Side-chain swaps in a minibinder against an Aneurinibacillus VanZ-like protein

The binder covers a mostly helical surface of a VanZ-like protein from Aneurinibacillus, where aromatic and aliphatic side chains lie beside several arginines and lysines. Every structure and binding outcome described here is computed, and none comes from a measurement.

Target sequence, possibly one domain of the protein: MAENARKSETEPMKKLWIWLPVLIIAGGIFMSSSIPYDKQNIQPLLRQHVDKDFFIRWFSWVNFMYGKKEISIANLGVPAFLEFFIRKGAHFISYFVLGFLLSCALRVFKLTGWRNALLALFLAVLYASSDELHQAFTASRNGMVLDVWLDGAGAACGIGVCLWIRKRQLLSSERII

Starting binder, 63 residues: DIVFYLSIKLYILEFQKFINFFKLDKLEKEGPKNKKKIEKTKKKIIKLQKEDKIVAKLFDKNA

The binder's first helix runs along target W17, I18, C104, W164 and I165, while its second meets target R107, V108, K110 and Q169. Swaps always refer to binder residues. Each round modifies the working design, the best so far, which begins as the starting binder.

Round 1 tests K17->I/D52->Q/A63->L. K17 touches target I165 and hydrogen-bonds to Q169, close to the like charges of R107 and R166. D52 forms a salt bridge with target R107, and A63 touches target K15. Of the two designs, the working design is predicted to bind far better. The variant has no reliable placement, possibly because a hydrogen bond and a salt bridge are removed together.

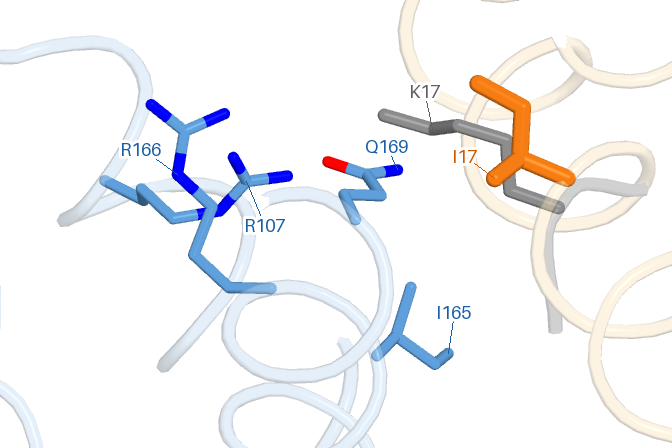
K17->I beside target R107, I165, R166 and Q169, with the old side chain gray, the new one orange and target residues blue. In every panel, a dashed line is a polar contact in that particular model; the text counts only contacts that most of the models share.

Round 2 tests E14->L/F59->E. E14 lies against target F100, C104 and I165 and forms salt bridges with R107 and R166, while F59 rests on target K15 and V108. These swaps are expected to leave a far weaker binder. No dependable complex emerges. Leucine cannot pair with arginines, and glutamate is a poor partner for valine, so either swap could be responsible.

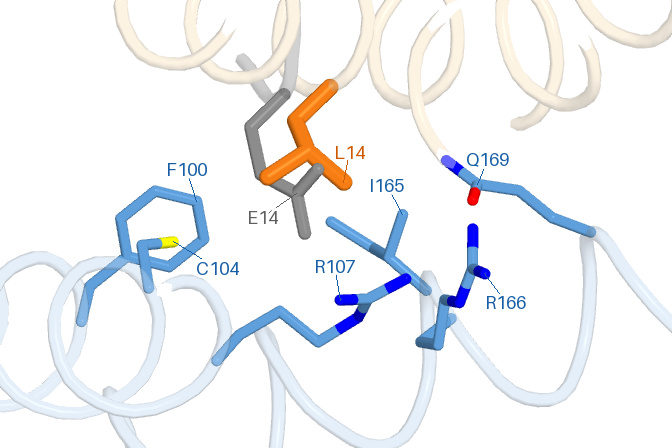
E14->L with target F100, C104, R107, I165, R166 and Q169.

Round 3 tests K50->P/F59->L. K50, in the second helix, has no persistent target contact, and F59 covers target K15 and V108. The variant's predicted affinity sinks far below that of the working design. Its position is unresolved. Proline may disrupt the helix, although the loss of the aromatic ring could also matter.

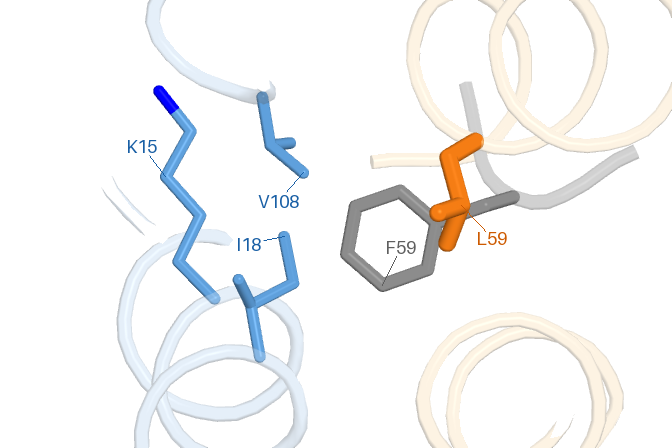
F59->L with target K15, I18 and V108.

Round 4 tests S7->E/L10->N. S7 sits against target W17 and I18, and L10 grazes target I18, R107 and V108. The computed verdict is greatly reduced binding. The variant cannot be placed with confidence, perhaps because a charge and a polar amide now face a largely nonpolar patch.

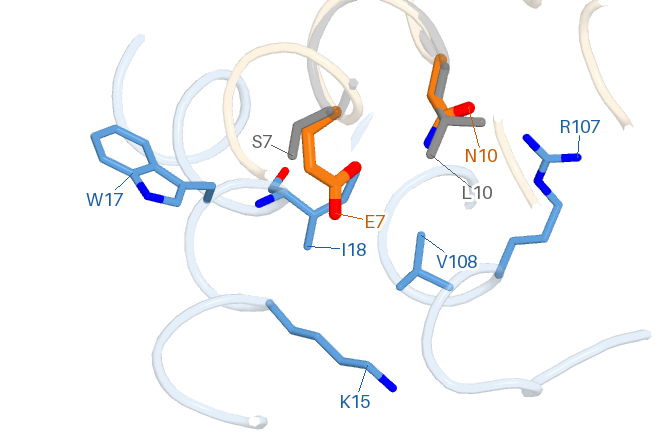
S7->E/L10->N overlaid on the working design's pose, with target K15, W17, I18, R107 and V108.

Round 5 tests E14->P/K17->I. E14 bridges target R107 and R166, and K17 hydrogen-bonds to target Q169. The working design is by far the better binder in the prediction. P14 still touches target F100 and C104, and I17 touches I165, but those polar bonds are gone. Binder L10 gains contact with target I18 and binder D52 bridges to target R166, while binder F21 leaves target Q169. The lost bonds and a mid-helix proline probably outweigh the gains.

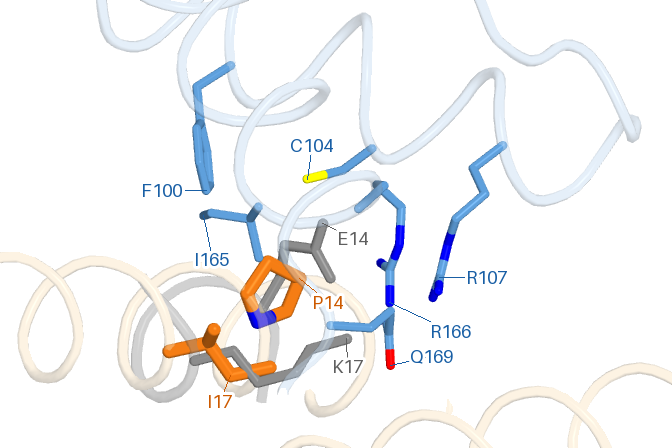
E14->P/K17->I with target F100, C104, R107, I165, R166 and Q169.

Round 6 tests D25->L/D52->F/A63->V. D25 and D52 pair with target R168 and R107, respectively, and A63 meets target K15. The swaps leave a binder predicted to be much weaker. No trustworthy arrangement is found, plausibly because nonpolar side chains deprive both arginines of an acidic partner.

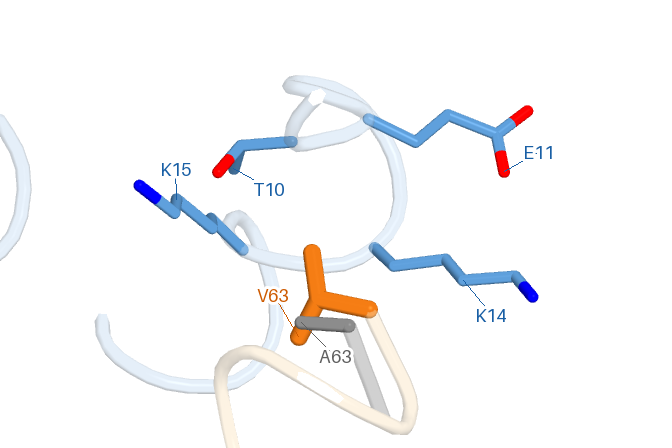
A63->V with target T10, E11, K14 and K15.

Round 7 tests E14->D/D25->E/A63->W. E14 pairs with target R107 and R166, D25 pairs with R168, and A63 touches K15. Modelled affinity falls well below that of the working design, and the binding geometry is uncertain. Since every charge is preserved, the altered reach of the acids or the bulk of tryptophan may be the cause.

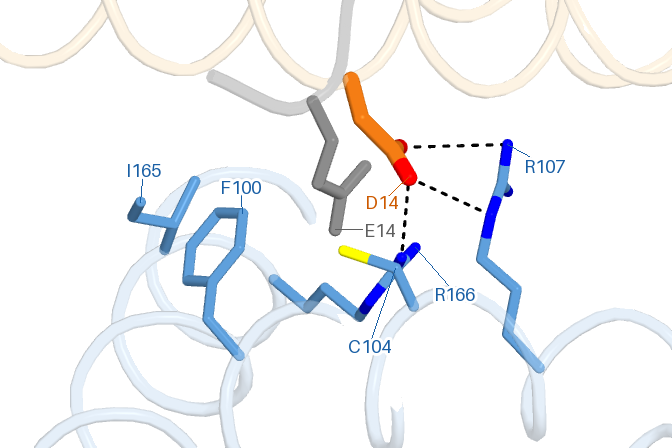
E14->D with target F100, C104, R107, I165 and R166.

Round 8 tests E14->H/K47->S/F59->Y. E14 engages target R107 and R166, K47 makes no lasting target contact, and F59 lies on target K15 and V108. The predicted verdict is sharply reduced binding. The model settles on no credible complex. Histidine lacks the negative charge that suits the arginines, making it a likely contributor, though the swaps are not separated.

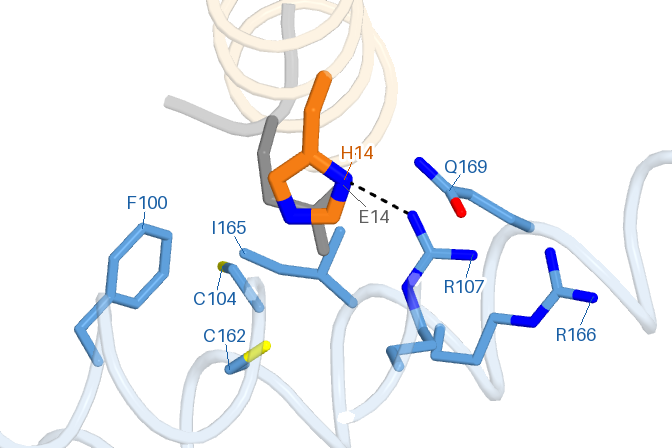
E14->H with target F100, C104, R107, C162, I165, R166 and Q169.

Round 9 tests E14->F/F18->V. E14 sits among target F100, C104, I165 and the arginines, and F18 covers target V161, W164 and I165. Of the two designs, the predictions strongly prefer the working design. The variant is not reliably docked. Phenylalanine cannot form salt bridges, and valine probably covers too little of the neighboring hydrophobic patch.

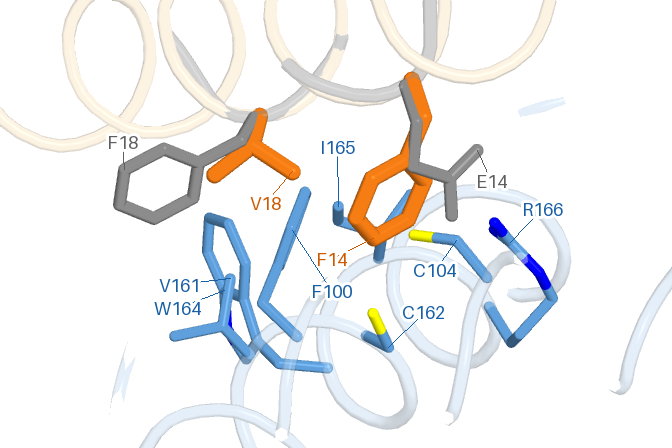
E14->F/F18->V overlaid on the working design's pose, with target F100, C104, V161, C162, W164, I165 and R166.

Round 10 tests E14->D/K17->E/A63->F. E14 and K17 both touch target I165 near R107 and R166, and A63 touches target K15. The result is expected to be a much weaker binder. D14 keeps both salt bridges and target C104 but loses F100 and I165. E17 keeps the hydrogen bond to target Q169 but also leaves I165, and F63 meets target K14 and K15. Favorable charge seems insufficient here, perhaps because the longer original side chains also supply nonpolar contact.

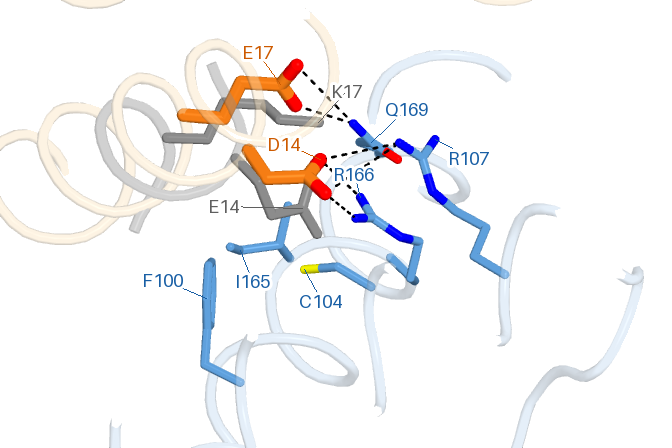
E14->D/K17->E with target F100, C104, R107, I165, R166 and Q169.

Round 11 tests D1->V/V3->T/D60->E. D1 hydrogen-bonds to target W17, V3 touches target K14 and W17, and D60 pairs with target K110. Computed affinity drops far below that of the working design. No clear binding mode remains. Disturbing two neighbors of target W17 may contribute, but the contacts do not identify the cause.

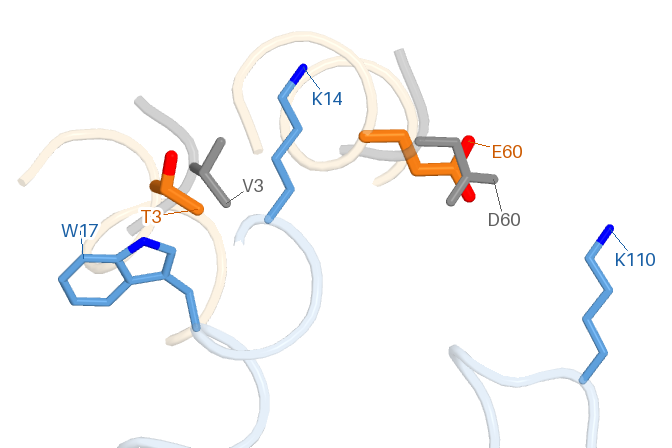
V3->T/D60->E with target K14, W17 and K110.

Round 12 tests F4->I/K17->D/F21->M. F4 touches target W17 and L20, K17 touches I165 and Q169, and F21 lies across W164, R168 and Q169. The modelled verdict is greatly reduced binding, with no secure placement. Both target tryptophans lose an aromatic neighbor, and aspartate may be too short to replace lysine against I165.

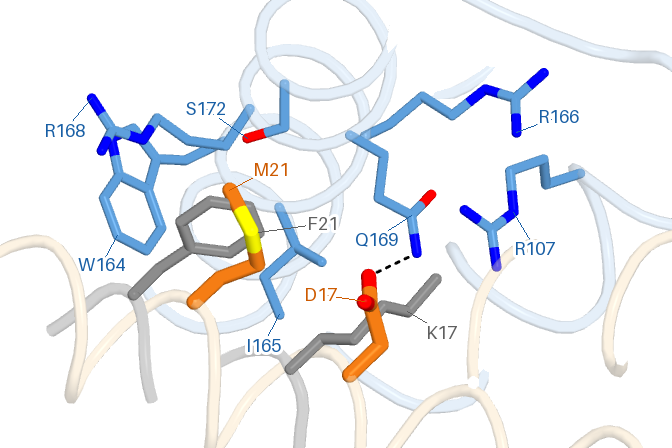
K17->D/F21->M with target R107, W164, I165, R166, R168, Q169 and S172.

Round 13 tests F4->Y/F22->D. F4 rests on target W17 and L20, while F22 only brushes target W164. The working design is predicted to be much the stronger of the two. The variant's orientation is undetermined, and the contacts alone explain little. Both swaps add polarity near tryptophans, and aspartate might also destabilize the binder's helix.

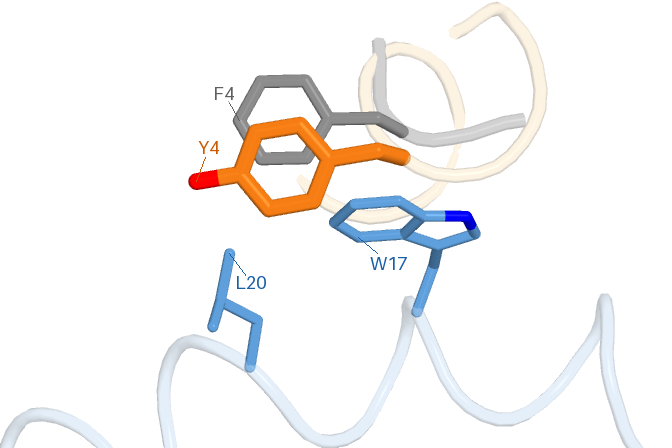
F4->Y overlaid on the working design's pose, with target W17 and L20.

Round 14 tests Q49->M/F59->Y. Q49 touches target Q169, and F59 touches target K15 and V108. These swaps are predicted to leave a stronger binder, which becomes the working design. M49 retains target Q169 and extends to S172, while Y59 stays on V108 and gives up K15. The flexible, nonpolar methionine may fit this helix surface more closely, although neither swap is tested alone. The tyrosine also appeared in round 8, suggesting that the loss there arose from another swap.

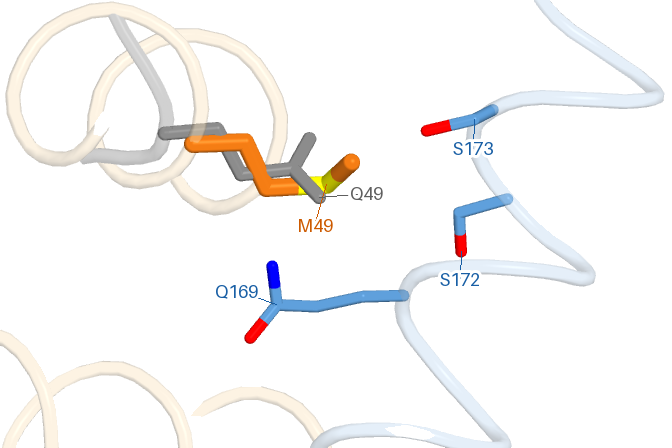
Q49->M with target Q169, S172 and S173.

Round 15 tests F18->M/L24->S/D60->L. F18 covers target V161, W164 and I165, L24 skims R168, and D60 pairs with K110. The variant's expected affinity sinks far below that of the new working design. It has no convincing placement. As in round 9, removing the F18 ring may leave the hydrophobic patch poorly covered, though a salt bridge is removed too.

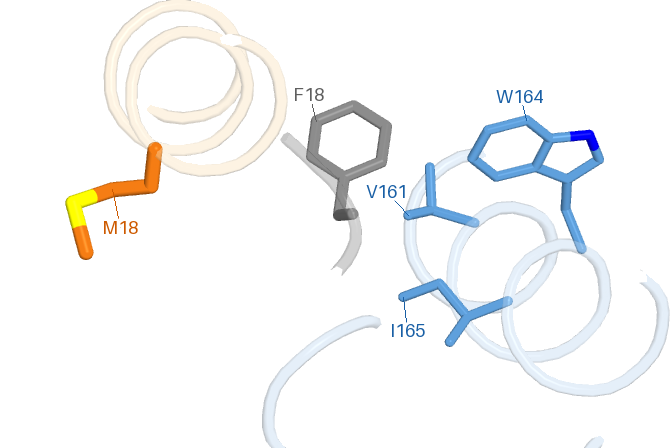
F18->M overlaid on the working design's pose, with target V161, W164 and I165.

Round 16 tests L10->I/K47->S/A56->M. L10 lightly touches target I18, R107 and V108, while K47 and A56 have no consistent target contacts. The predicted verdict is improved binding, and all three swaps enter the working design. M56 now lies against target R107 and V108, I10 adds a faint contact with C104, and S47 remains uninvolved. Methionine plausibly fills space that alanine cannot reach, but its share of the gain is not isolated.

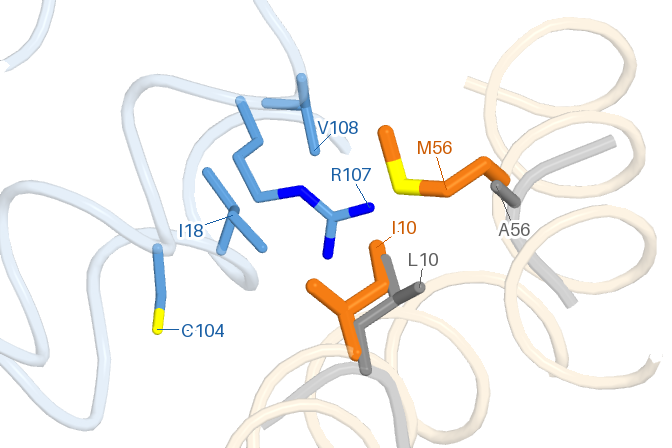
L10->I/A56->M with target I18, C104, R107 and V108.

Round 17 tests F15->L/Y59->M/D60->M. F15 grazes target F100, Y59 rests on V108, and D60 pairs with K110. Of the two designs, the working design is the better predicted binder. L15 has no persistent contact, M59 keeps target V108, and M60 touches V108 and K110 without a salt bridge. Binder A63 regains target K15. The added contacts apparently fail to offset the removal of two rings and a charge.

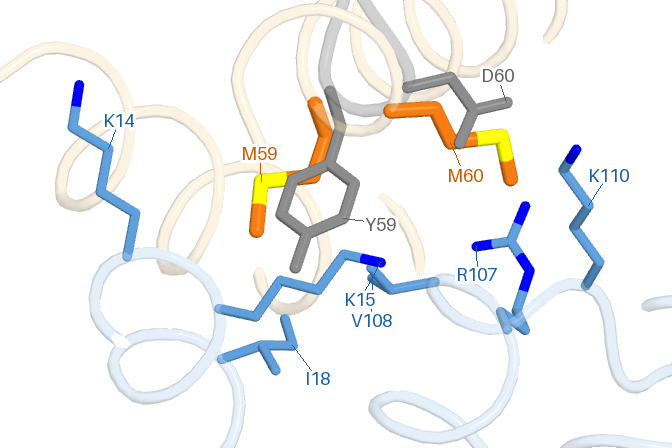
Y59->M/D60->M with target K14, K15, I18, R107, V108 and K110.

Round 18 tests V3->A/K17->E/D52->R. V3 touches target K14 and W17, K17 touches I165 and Q169, and D52 pairs with R107. The swaps are expected to leave a far weaker binder. No reliable complex forms in the model. Repulsion between binder R52 and target R107 is a plausible factor, alongside the shortened side chains at positions 3 and 17.

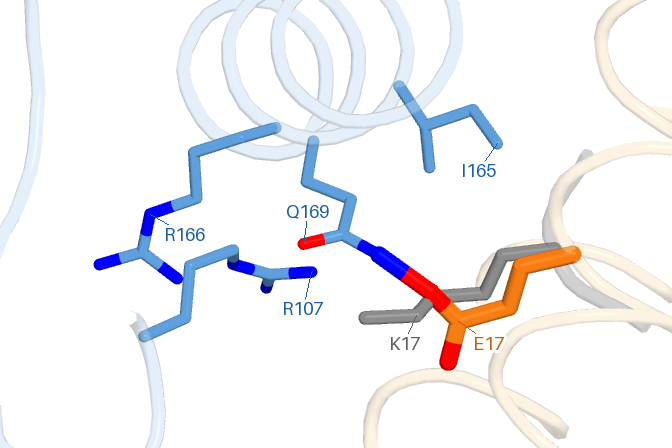
K17->E with target R107, I165, R166 and Q169.

Round 19 tests D1->E/D60->H. D1 hydrogen-bonds to target W17, and D60 forms a salt bridge with target K110. Predicted affinity stays about level with that of the working design, which is retained. E1 has no lasting contact, while H60 touches target V108 and K110 and hydrogen-bonds to the V108 backbone. These contacts may compensate for those lost, or the original bonds may contribute little.

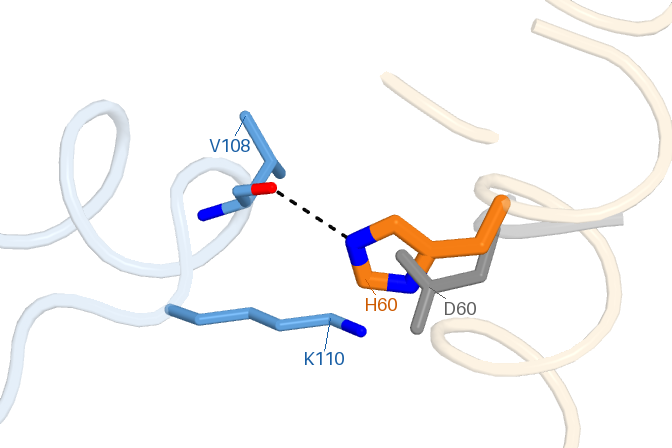
D60->H with target V108 and K110.

The best design overall is the one from round 16, carrying L10->I/K47->S/Q49->M/A56->M/F59->Y. Its interface is modelled with confidence, and it is predicted to bind far better than the starting binder.

Final sequence: DIVFYLSIKIYILEFQKFINFFKLDKLEKEGPKNKKKIEKTKKKIISLMKEDKIVMKLYDKNA

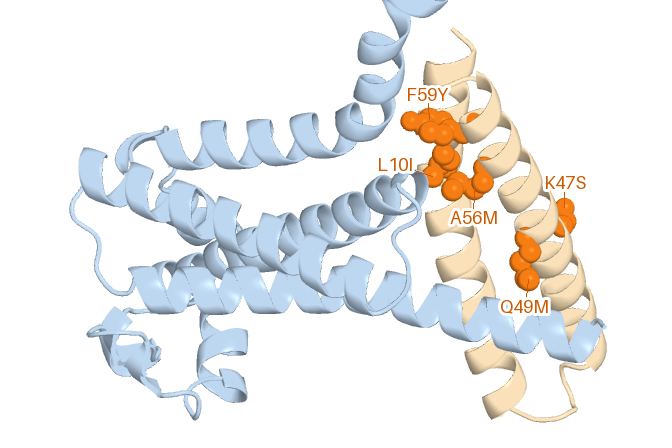
The final complex, with the target pale blue, the binder pale orange and side chains that differ from the start as orange spheres.

The predictions favor a first helix that combines aromatic coverage with well-placed charge, although every inference rests on combined swaps. Binder V3, F4 and a small S7 meet target W17, while binder F18 and F21 cover the region around target W164. Binder Y11, never varied, touches target I18, P21, L101, C104 and A105 and hydrogen-bonds to the I18 backbone. Position 14 appears to need glutamate, which reaches target R107 and R166 while touching nearby nonpolar residues. Lysine is favored at position 17 despite the neighboring positive charges, perhaps because it both touches target I165 and bonds to Q169. Aspartates at 25 and 52 pair with target R168 and R107.

On the second helix, the predictions favor methionine at 49 against target Q169 and S172, methionine at 56 against R107 and V108, and tyrosine at 59 against V108. Binder I46 adds contact with target I176. Positions 1 and 60 tolerate at least the paired change to glutamate and histidine. The predictions disfavor combinations that put proline in a helix, remove or reverse the acids facing the arginines, replace interface rings with nonaromatic side chains, add polarity at 7 and 10, or enlarge A63.